Q: The target is a bacterial AMMECR1 domain-containing protein: MDELGKTLLSLARHAIAAHFGETAMPAVDLPELHKMGACFVTLTQQGHLRGCIGTLEAWRPLGEDVQENARNAAFRDPRFTPLIAAEVPITRIEVSLLTPAVPVAFHDEADALAQLRPGIDGVIFTAGRHRATFLPQVWEDLPEARKFMAHLKQKAGLPADYWGPDVQLERYQVQKWKESTP

The starting design is a 67-residue minibinder: QPEFSEEAMDRLRAFFRRQRELLRRGADDDEFEAARETFDELLDEHPGMSRAEQRREIDREFDLGFI

Co-folded model of the target and the binder:
Amino acid sequence: MDELGKTLLSLARHAIAAHFGETAMPAVDLPELHKMGACFVTLTQQGHLRGCIGTLEAWRPLGEDVQENARNAAFRDPRFTPLIAAEVPITRIEVSLLTPAVPVAFHDEADALAQLRPGIDGVIFTAGRHRATFLPQVWEDLPEARKFMAHLKQKAGLPADYWGPDVQLERYQVQKWKESTP
Amino acid sequence: QPEFSEEAMDRLRAFFRRQRELLRRGADDDEFEAARETFDELLDEHPGMSRAEQRREIDREFDLGFI
Repeated sequence: MDELGKTLLSLARHAIAAHFGETAMPAVDLPELHKMGACFVTLTQQGHLRGCIGTLEAWRPLGEDVQENARNAAFRDPRFTPLIAAEVPITRIEVSLLTPAVPVAFHDEADALAQLRPGIDGVIFTAGRHRATFLPQVWEDLPEARKFMAHLKQKAGLPADYWGPDVQLERYQVQKWKESTP
Repeated sequence: QPEFSEEAMDRLRAFFRRQRELLRRGADDDEFEAARETFDELLDEHPGMSRAEQRREIDREFDLGFI
């Protein structure tokens, strides 16, 4: 595991532990933490989702983003009750860092779909004021590009078969680091 | 496979839009507690789906990027 991944996991764990009175700060300071960045923090227990909150478009320094998303995943995910101290030892942390999105150039929908890489690409769909994204993990449920795009359009508030001259696509990747199981 | 109706999905979209607003402005704990209760009520209105089925569809459709 590289130094960035170790640092992000440590900051996430500390942000959660600090809620319960832990005071020691991670000693590592990396240049990447001070740059604008977007991440998701995922909490699991025995392989089951316990919370997951993140940032889709960077608006704060990465070090700040990972810590706040860790707190939000632990204490402010509406799908779960707030994490309690007894749960901390059985909770595992995963950090997913989003790369900057880049435009996808296409001639038509078929061309666009052919460029998407299942299991690899996160995709941002924009058409006028309609905008949505799917993280790469969504490919696990929707491995076919046409169905993936159809659901993404619906998430953006459009018909599943919408395609017009206003469509813009961007793609990004996610780098993940997961804490070791004890 | 059972799915949420389009009306139910619209209500979930509105819920998650408000949730992202709460997270962005740093709302207080009472607001998040109320939001969790509202979410549970929305899910209870769909007894033809198990919680696991509901969760899977929600996790796919709502990237959980609350910010």

How does it sit?

A: Structures and outcomes here are all computed, with each mutation's effect inferred from a model rather than measured. The binder's first two helices gather around the target's Arg76 and Pro78. Its third helix meets the target's Arg79 and Phe80, and its tail loop reaches the target's Ile53, Gly54 and Lys155.

Q: In the first step, binder Arg36 to Gln comes with Arg60 to Ser. Arg36 lies against the target's Pro78, Thr81 and Pro82, and Arg60 against its Val138 and Leu142. Would this strengthen the grip?

A: No, predicted binding stays roughly level. Gln36 touches the target's Pro78 and hydrogen-bonds to its backbone, while Ser60 has no lasting partner. Neither arginine seems essential, but the starting sequence remains the working design.

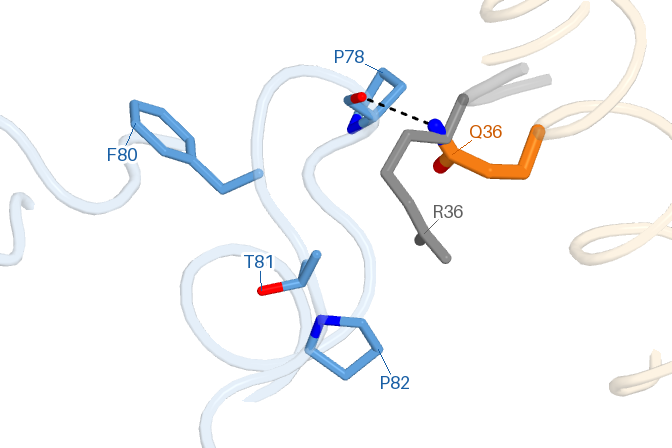
Arg36 to Gln near target Pro78, Thr81 and Pro82, with the old side chain gray, the new orange and target residues blue. Here and below, any dashes link polar atoms that lie close in one sampled model; the description keeps to bonds found in a majority of the models.

Q: Next, Phe39 to Trp and Gly65 to Phe. Phe39, in helix 2, rests on the target's Pro78 and Arg79; Gly65, in the tail, grazes its Phe40, Gly54 and Leu56. Does this retain, exceed or fall short of the working design's binding?

A: It is predicted to fall short. Phe65 reaches the target's Ile53 and Gly54, but Trp39 loses Pro78, and the binder's Asp63 and Leu64 each lose a contact. The added bulk may disturb the fit.

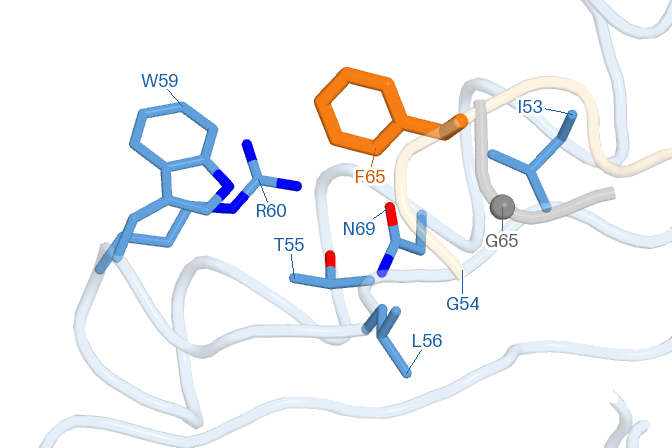
Gly65 to Phe near target Ile53, Gly54 and Leu56.

Q: Phe15 in helix 1 shares the target's Pro78 with binder Phe39. Would Phe15 to Trp with Phe39 to Tyr tighten or loosen the hold?

A: Loosen it, the model suggests. Trp15 touches the target's Pro78 and Arg79, while Tyr39 keeps only Arg79. Both larger rings at position 39 lose the proline, so phenylalanine may fit best, though neither comes alone.

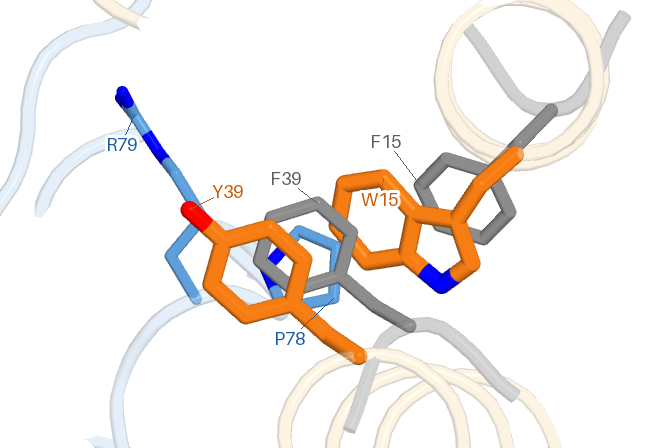
Phe39 to Tyr and Phe15 to Trp beside target Pro78 and Arg79.

Q: Characterise Phe15 to Asn with Arg55 to His. Phe15 covers the target's Pro78, and Arg55, in helix 3, leans on its Arg79 and Phe80.

A: Predicted binding is severely impaired, and no reliable complex emerges. A small polar asparagine is probably poor cover for proline's nonpolar ring, but His55 could also be responsible.

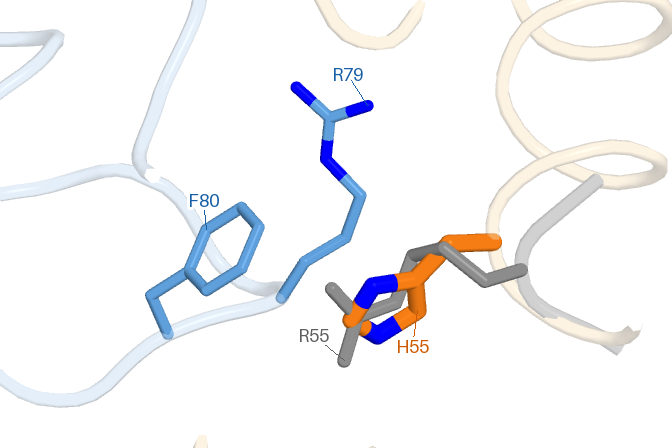
Arg55 to His beside target Arg79 and Phe80.

Q: Binder Phe32 sits against the target's Arg76, and Asp59 forms a salt bridge with its Arg79. What happens with Phe32 to Tyr and Asp59 to Glu?

A: Predicted binding decreases. Both new residues keep those interactions, and only binder Leu64's contact with target Arg79 disappears. The contacts offer little explanation.

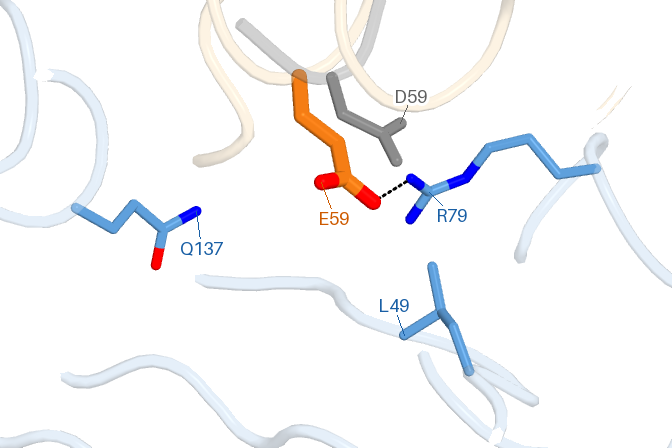
Asp59 to Glu near target Leu49, Arg79 and Gln137.

Q: Binder Asp63 touches the target's Leu56 and pairs with its Lys155, while Phe32 meets its Arg76. True or false: Phe32 to Leu with Asp63 to Leu would boost affinity.

A: False; predicted affinity drops sharply, and the model cannot place the binder with confidence. Losing a flat ring against arginine, a charge against lysine, or both could account for it.

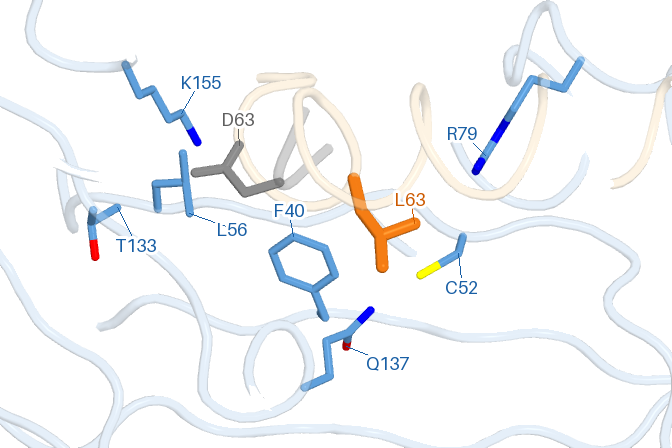
Asp63 to Leu near target Leu56, Gln137 and Lys155.

Q: Would Arg55 to Val with Gly65 to Lys strengthen the grip? Arg55 contacts the target's Arg79 and Phe80, and Gly65 only brushes the surface around its Gly54.

A: Yes, by a large predicted margin, and this becomes the working design. The binder shifts, with Val55 on target Phe80 and Lys65 just skimming target Lys155. Binder Phe62 gains target Arg79, and binder Asp63 trades its salt bridge for a hydrogen bond to target Gln137. Removing a positive charge beside Arg79 may help, as may replacing a flexible glycine.

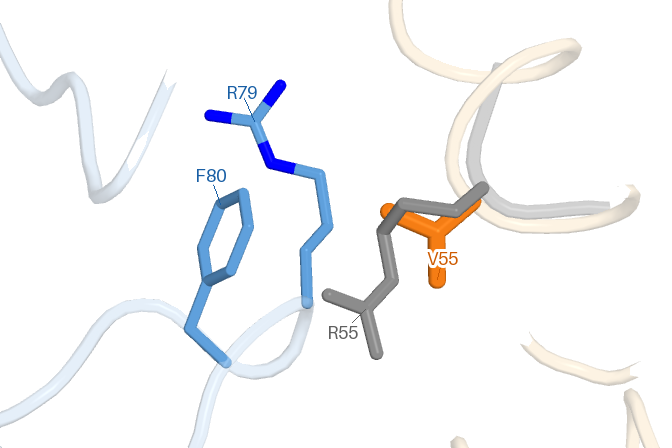
Arg55 to Val beside target Arg79 and Phe80, with the old binder laid onto the new pose.

Q: Now Lys65 to Glu and Ile67 to Met. Lys65 skims the target's Lys155, while Ile67 rests on its Phe40 and makes a backbone hydrogen bond to Lys155. How does binding compare?

A: It falls far short in the prediction. The pose moves, Glu65 grazes target Gly54 and Leu56, and Met67 finds no stable contact. Binder Val55 and Phe62 also lose their partners. Reversing the charge may reposition the already acidic tail.

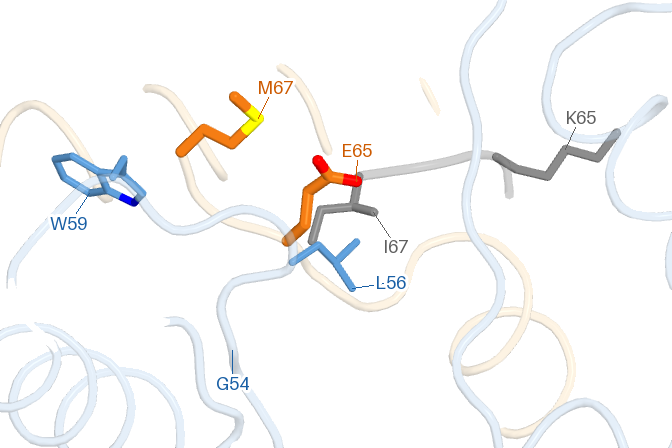
Ile67 to Met and Lys65 to Glu near target Gly54, Leu56 and Trp59, with the old binder laid onto the new pose.

Q: Binder Asp59 touches the target's Leu49 and pairs with its Arg79, which binder Phe62 also contacts. Would Asp59 to Asn with Phe62 to His tighten or loosen things?

A: Tighten them, as modelled, and both mutations are carried forward. In a shifted pose, Asn59 hydrogen-bonds to target Arg79. His62 lies along the target's Gln137, Val138, Glu140 and Asp141, hydrogen-bonding to the last two. A polar ring plausibly suits this acidic patch, although the two mutations' contributions cannot be separated.

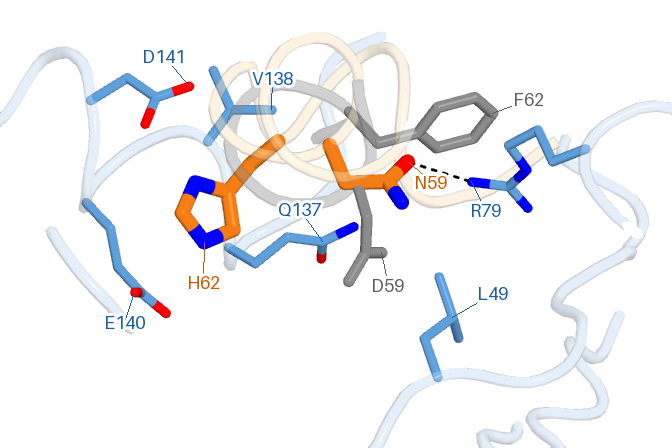
Phe62 to His and Asp59 to Asn near target Arg79, Glu140 and Asp141, with the old binder laid onto the new pose.

Q: What is the outcome of Arg20 to Trp with Phe39 to Pro? Arg20, in helix 1, touches the target's Leu56, and Phe39 still covers its Pro78 and Arg79.

A: Heavily impaired binding is predicted, with no dependable pose. Proline removes the aromatic ring and may disrupt helix 2, while tryptophan could crowd the interface.

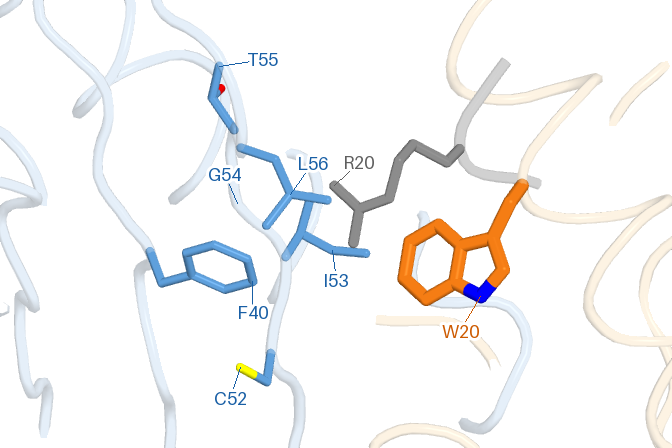
Arg20 to Trp near target Ile53, Gly54 and Leu56.

Q: Binder Asp29 makes a salt bridge with the target's Arg76, and Phe66 nestles among its Phe40, Cys52, Leu135 and Gln137. What follows from Asp29 to Leu and Phe66 to Trp?

A: Expected binding decreases greatly. Leu29 touches target Arg76 but cannot pair with its charge, Trp66 loses target Phe40, and binder His62 lets go of target Gln137 and Glu140. The missing salt bridge may matter, or the larger ring may displace the tail.

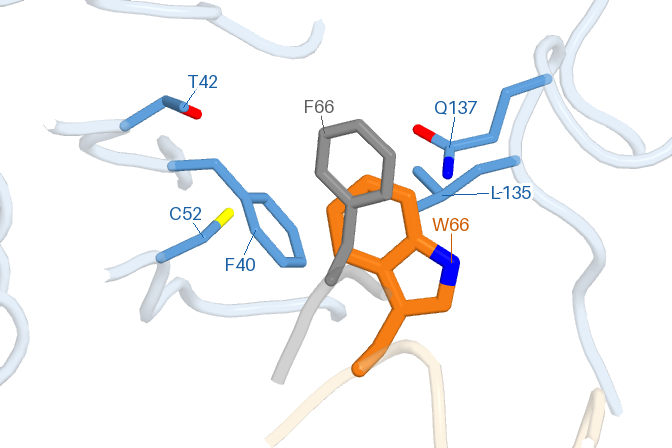
Phe66 to Trp among target Phe40, Cys52, Leu135 and Gln137.

Q: Binder Gln19 touches the target's Pro78 and hydrogen-bonds to its Arg76 backbone. Ile67 now contacts target Ile53 and Arg79, with a backbone bond to Cys52. True or false: Gln19 to Leu with Ile67 to Met raises affinity.

A: True, predicted affinity rises, making this the working design. Both hydrogen bonds go, but Leu19 and Met67 keep the packing. Binder Leu23 and Ala27 gain contacts with target Arg76, and binder Leu64 a backbone bond to target Arg79. Leucine probably suits the nonpolar proline. Met67 also appears in an earlier setback, so its own effect is unclear.

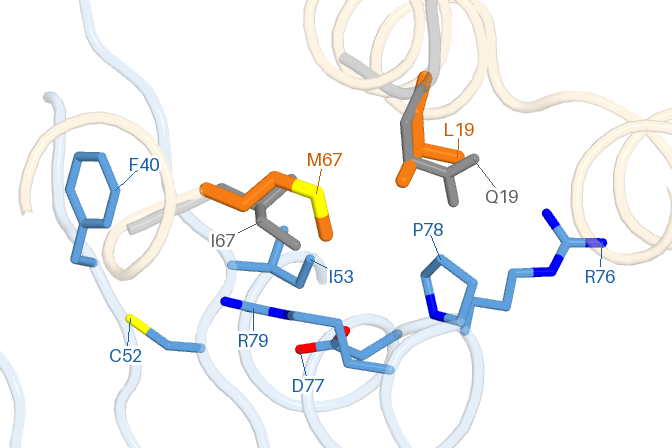
Ile67 to Met and Gln19 to Leu near target Ile53, Pro78 and Arg79.

Q: Would Leu23 to Val with Leu64 to Met strengthen binding? Leu23 fits against the target's Ile53, Asn72 and Arg76, and Leu64's backbone bonds to its Arg79.

A: No, the modelled grip weakens greatly. The binder moves, neither new residue holds a contact, and binder Arg20 and Arg24 lose theirs. Valine may be too short to span leucine's three partners.

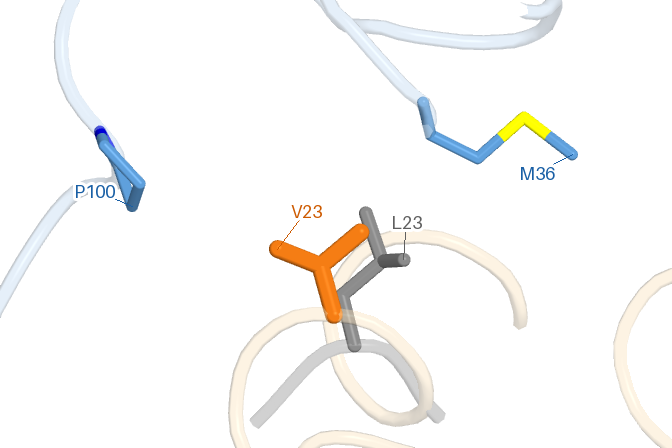
Leu23 to Val with target Met36 and Pro100, with the old binder laid onto the new pose.

Q: Binder Asp63 now touches the target's Phe134 and again pairs with its Lys155. Does Asp63 to Ala, with Leu64 to Met at the neighbour bonded to target Arg79, retain binding?

A: It is predicted to fall far short. The binder takes a different pose, with neither residue steadily touching the target. The salt bridge may anchor this tail arrangement, but Met64 is common to both recent declines.

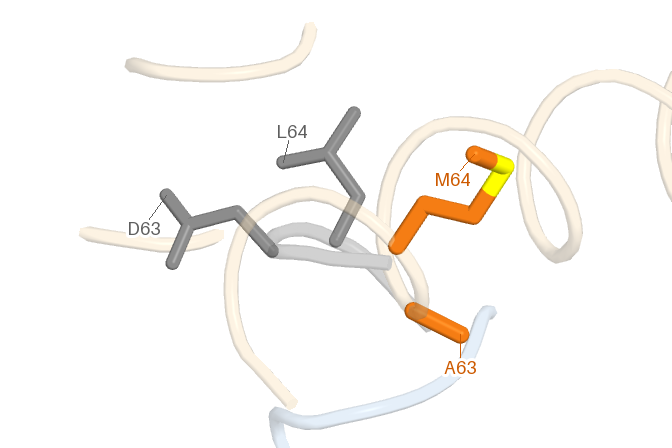
Asp63 to Ala and Leu64 to Met, with the old binder laid onto the new pose and no target residue close enough to draw.

Q: Binder Asp40 has no regular target contact, while Lys65 now touches the target's Leu49 and bonds through its backbone to Arg79. Asp40 to Asn with Lys65 to Glu: tighter or looser?

A: Much looser, by prediction. Asn40 still has no partner, Glu65 only brushes target Phe40 and Leu56, and binder Val55 loses its contacts as the pose shifts. Both Glu65 variants fare badly, which suggests that an acid is unwelcome there.

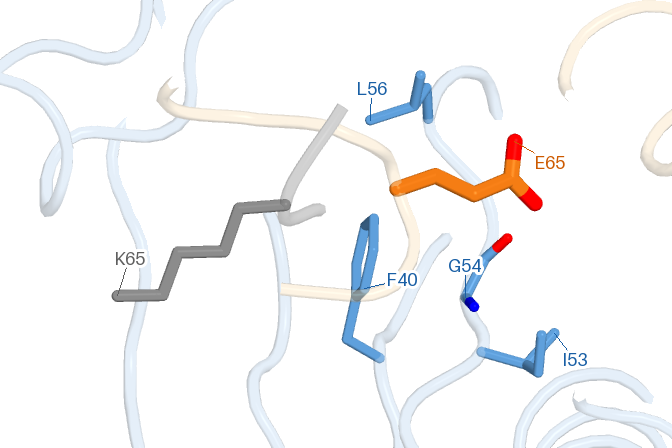
Lys65 to Glu near target Phe40, Gly54 and Leu56, with the old binder laid onto the new pose.

Q: Characterise Leu23 to Ala with Asp63 to Asn. Leu23 spans the target's Ile53, Asn72 and Arg76, and Asp63 meets its Phe134 and Lys155.

A: Predicted binding is greatly impaired, with no trustworthy pose. Every step that shortens Leu23 or neutralises Asp63 fares badly, so size and charge respectively seem important, though neither changes alone.

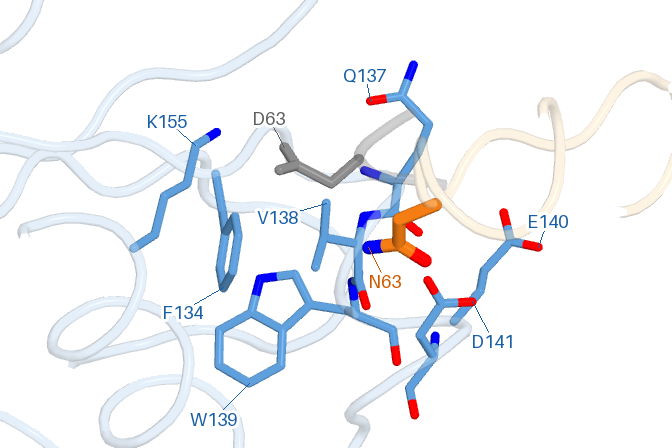
Asp63 to Asn near target Phe134 and Lys155, with the variant laid onto the earlier design's pose.

Q: Which design is best overall?

A: The one carrying Leu19, Val55, Asn59, His62, Lys65 and Met67. It has a confident modelled interface and is predicted to bind far better than the start.

Its sequence is: QPEFSEEAMDRLRAFFRRLRELLRRGADDDEFEAARETFDELLDEHPGMSRAEQVREINREHDLKFM

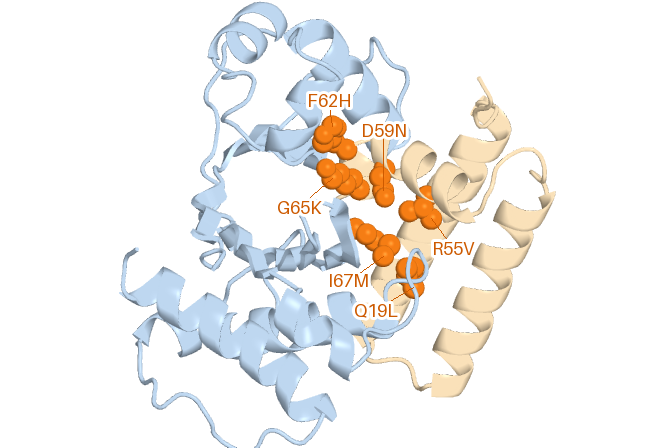
The whole final complex, with the target pale blue, the binder pale orange and side chains that differ from the start as orange spheres.

Q: What does this target want from a binder?

A: The predictions favor nonpolar cover for the target's Pro78, from binder Phe15, Leu19 and Phe39. Around target Arg76 they favor a full-length leucine at 23, an acid at 29 and phenylalanine at 32. Target Arg79 and Phe80 suit a compact nonpolar Val55 and a hydrogen-bonding Asn59.

In the tail, they favor His62 at the target's Glu140 and Asp141, Asp63 at its Lys155, Leu64 and Lys65 bonding through their backbones to its Arg79, and Phe66 in the hollow by its Phe40 and Leu135.

They disfavor larger rings at binder positions 39 and 66, proline in helix 2, shorter side chains at 23, a neutral residue at 63, methionine at 64 and glutamate at 65. Since every mutation comes paired, each single-position preference remains an inference.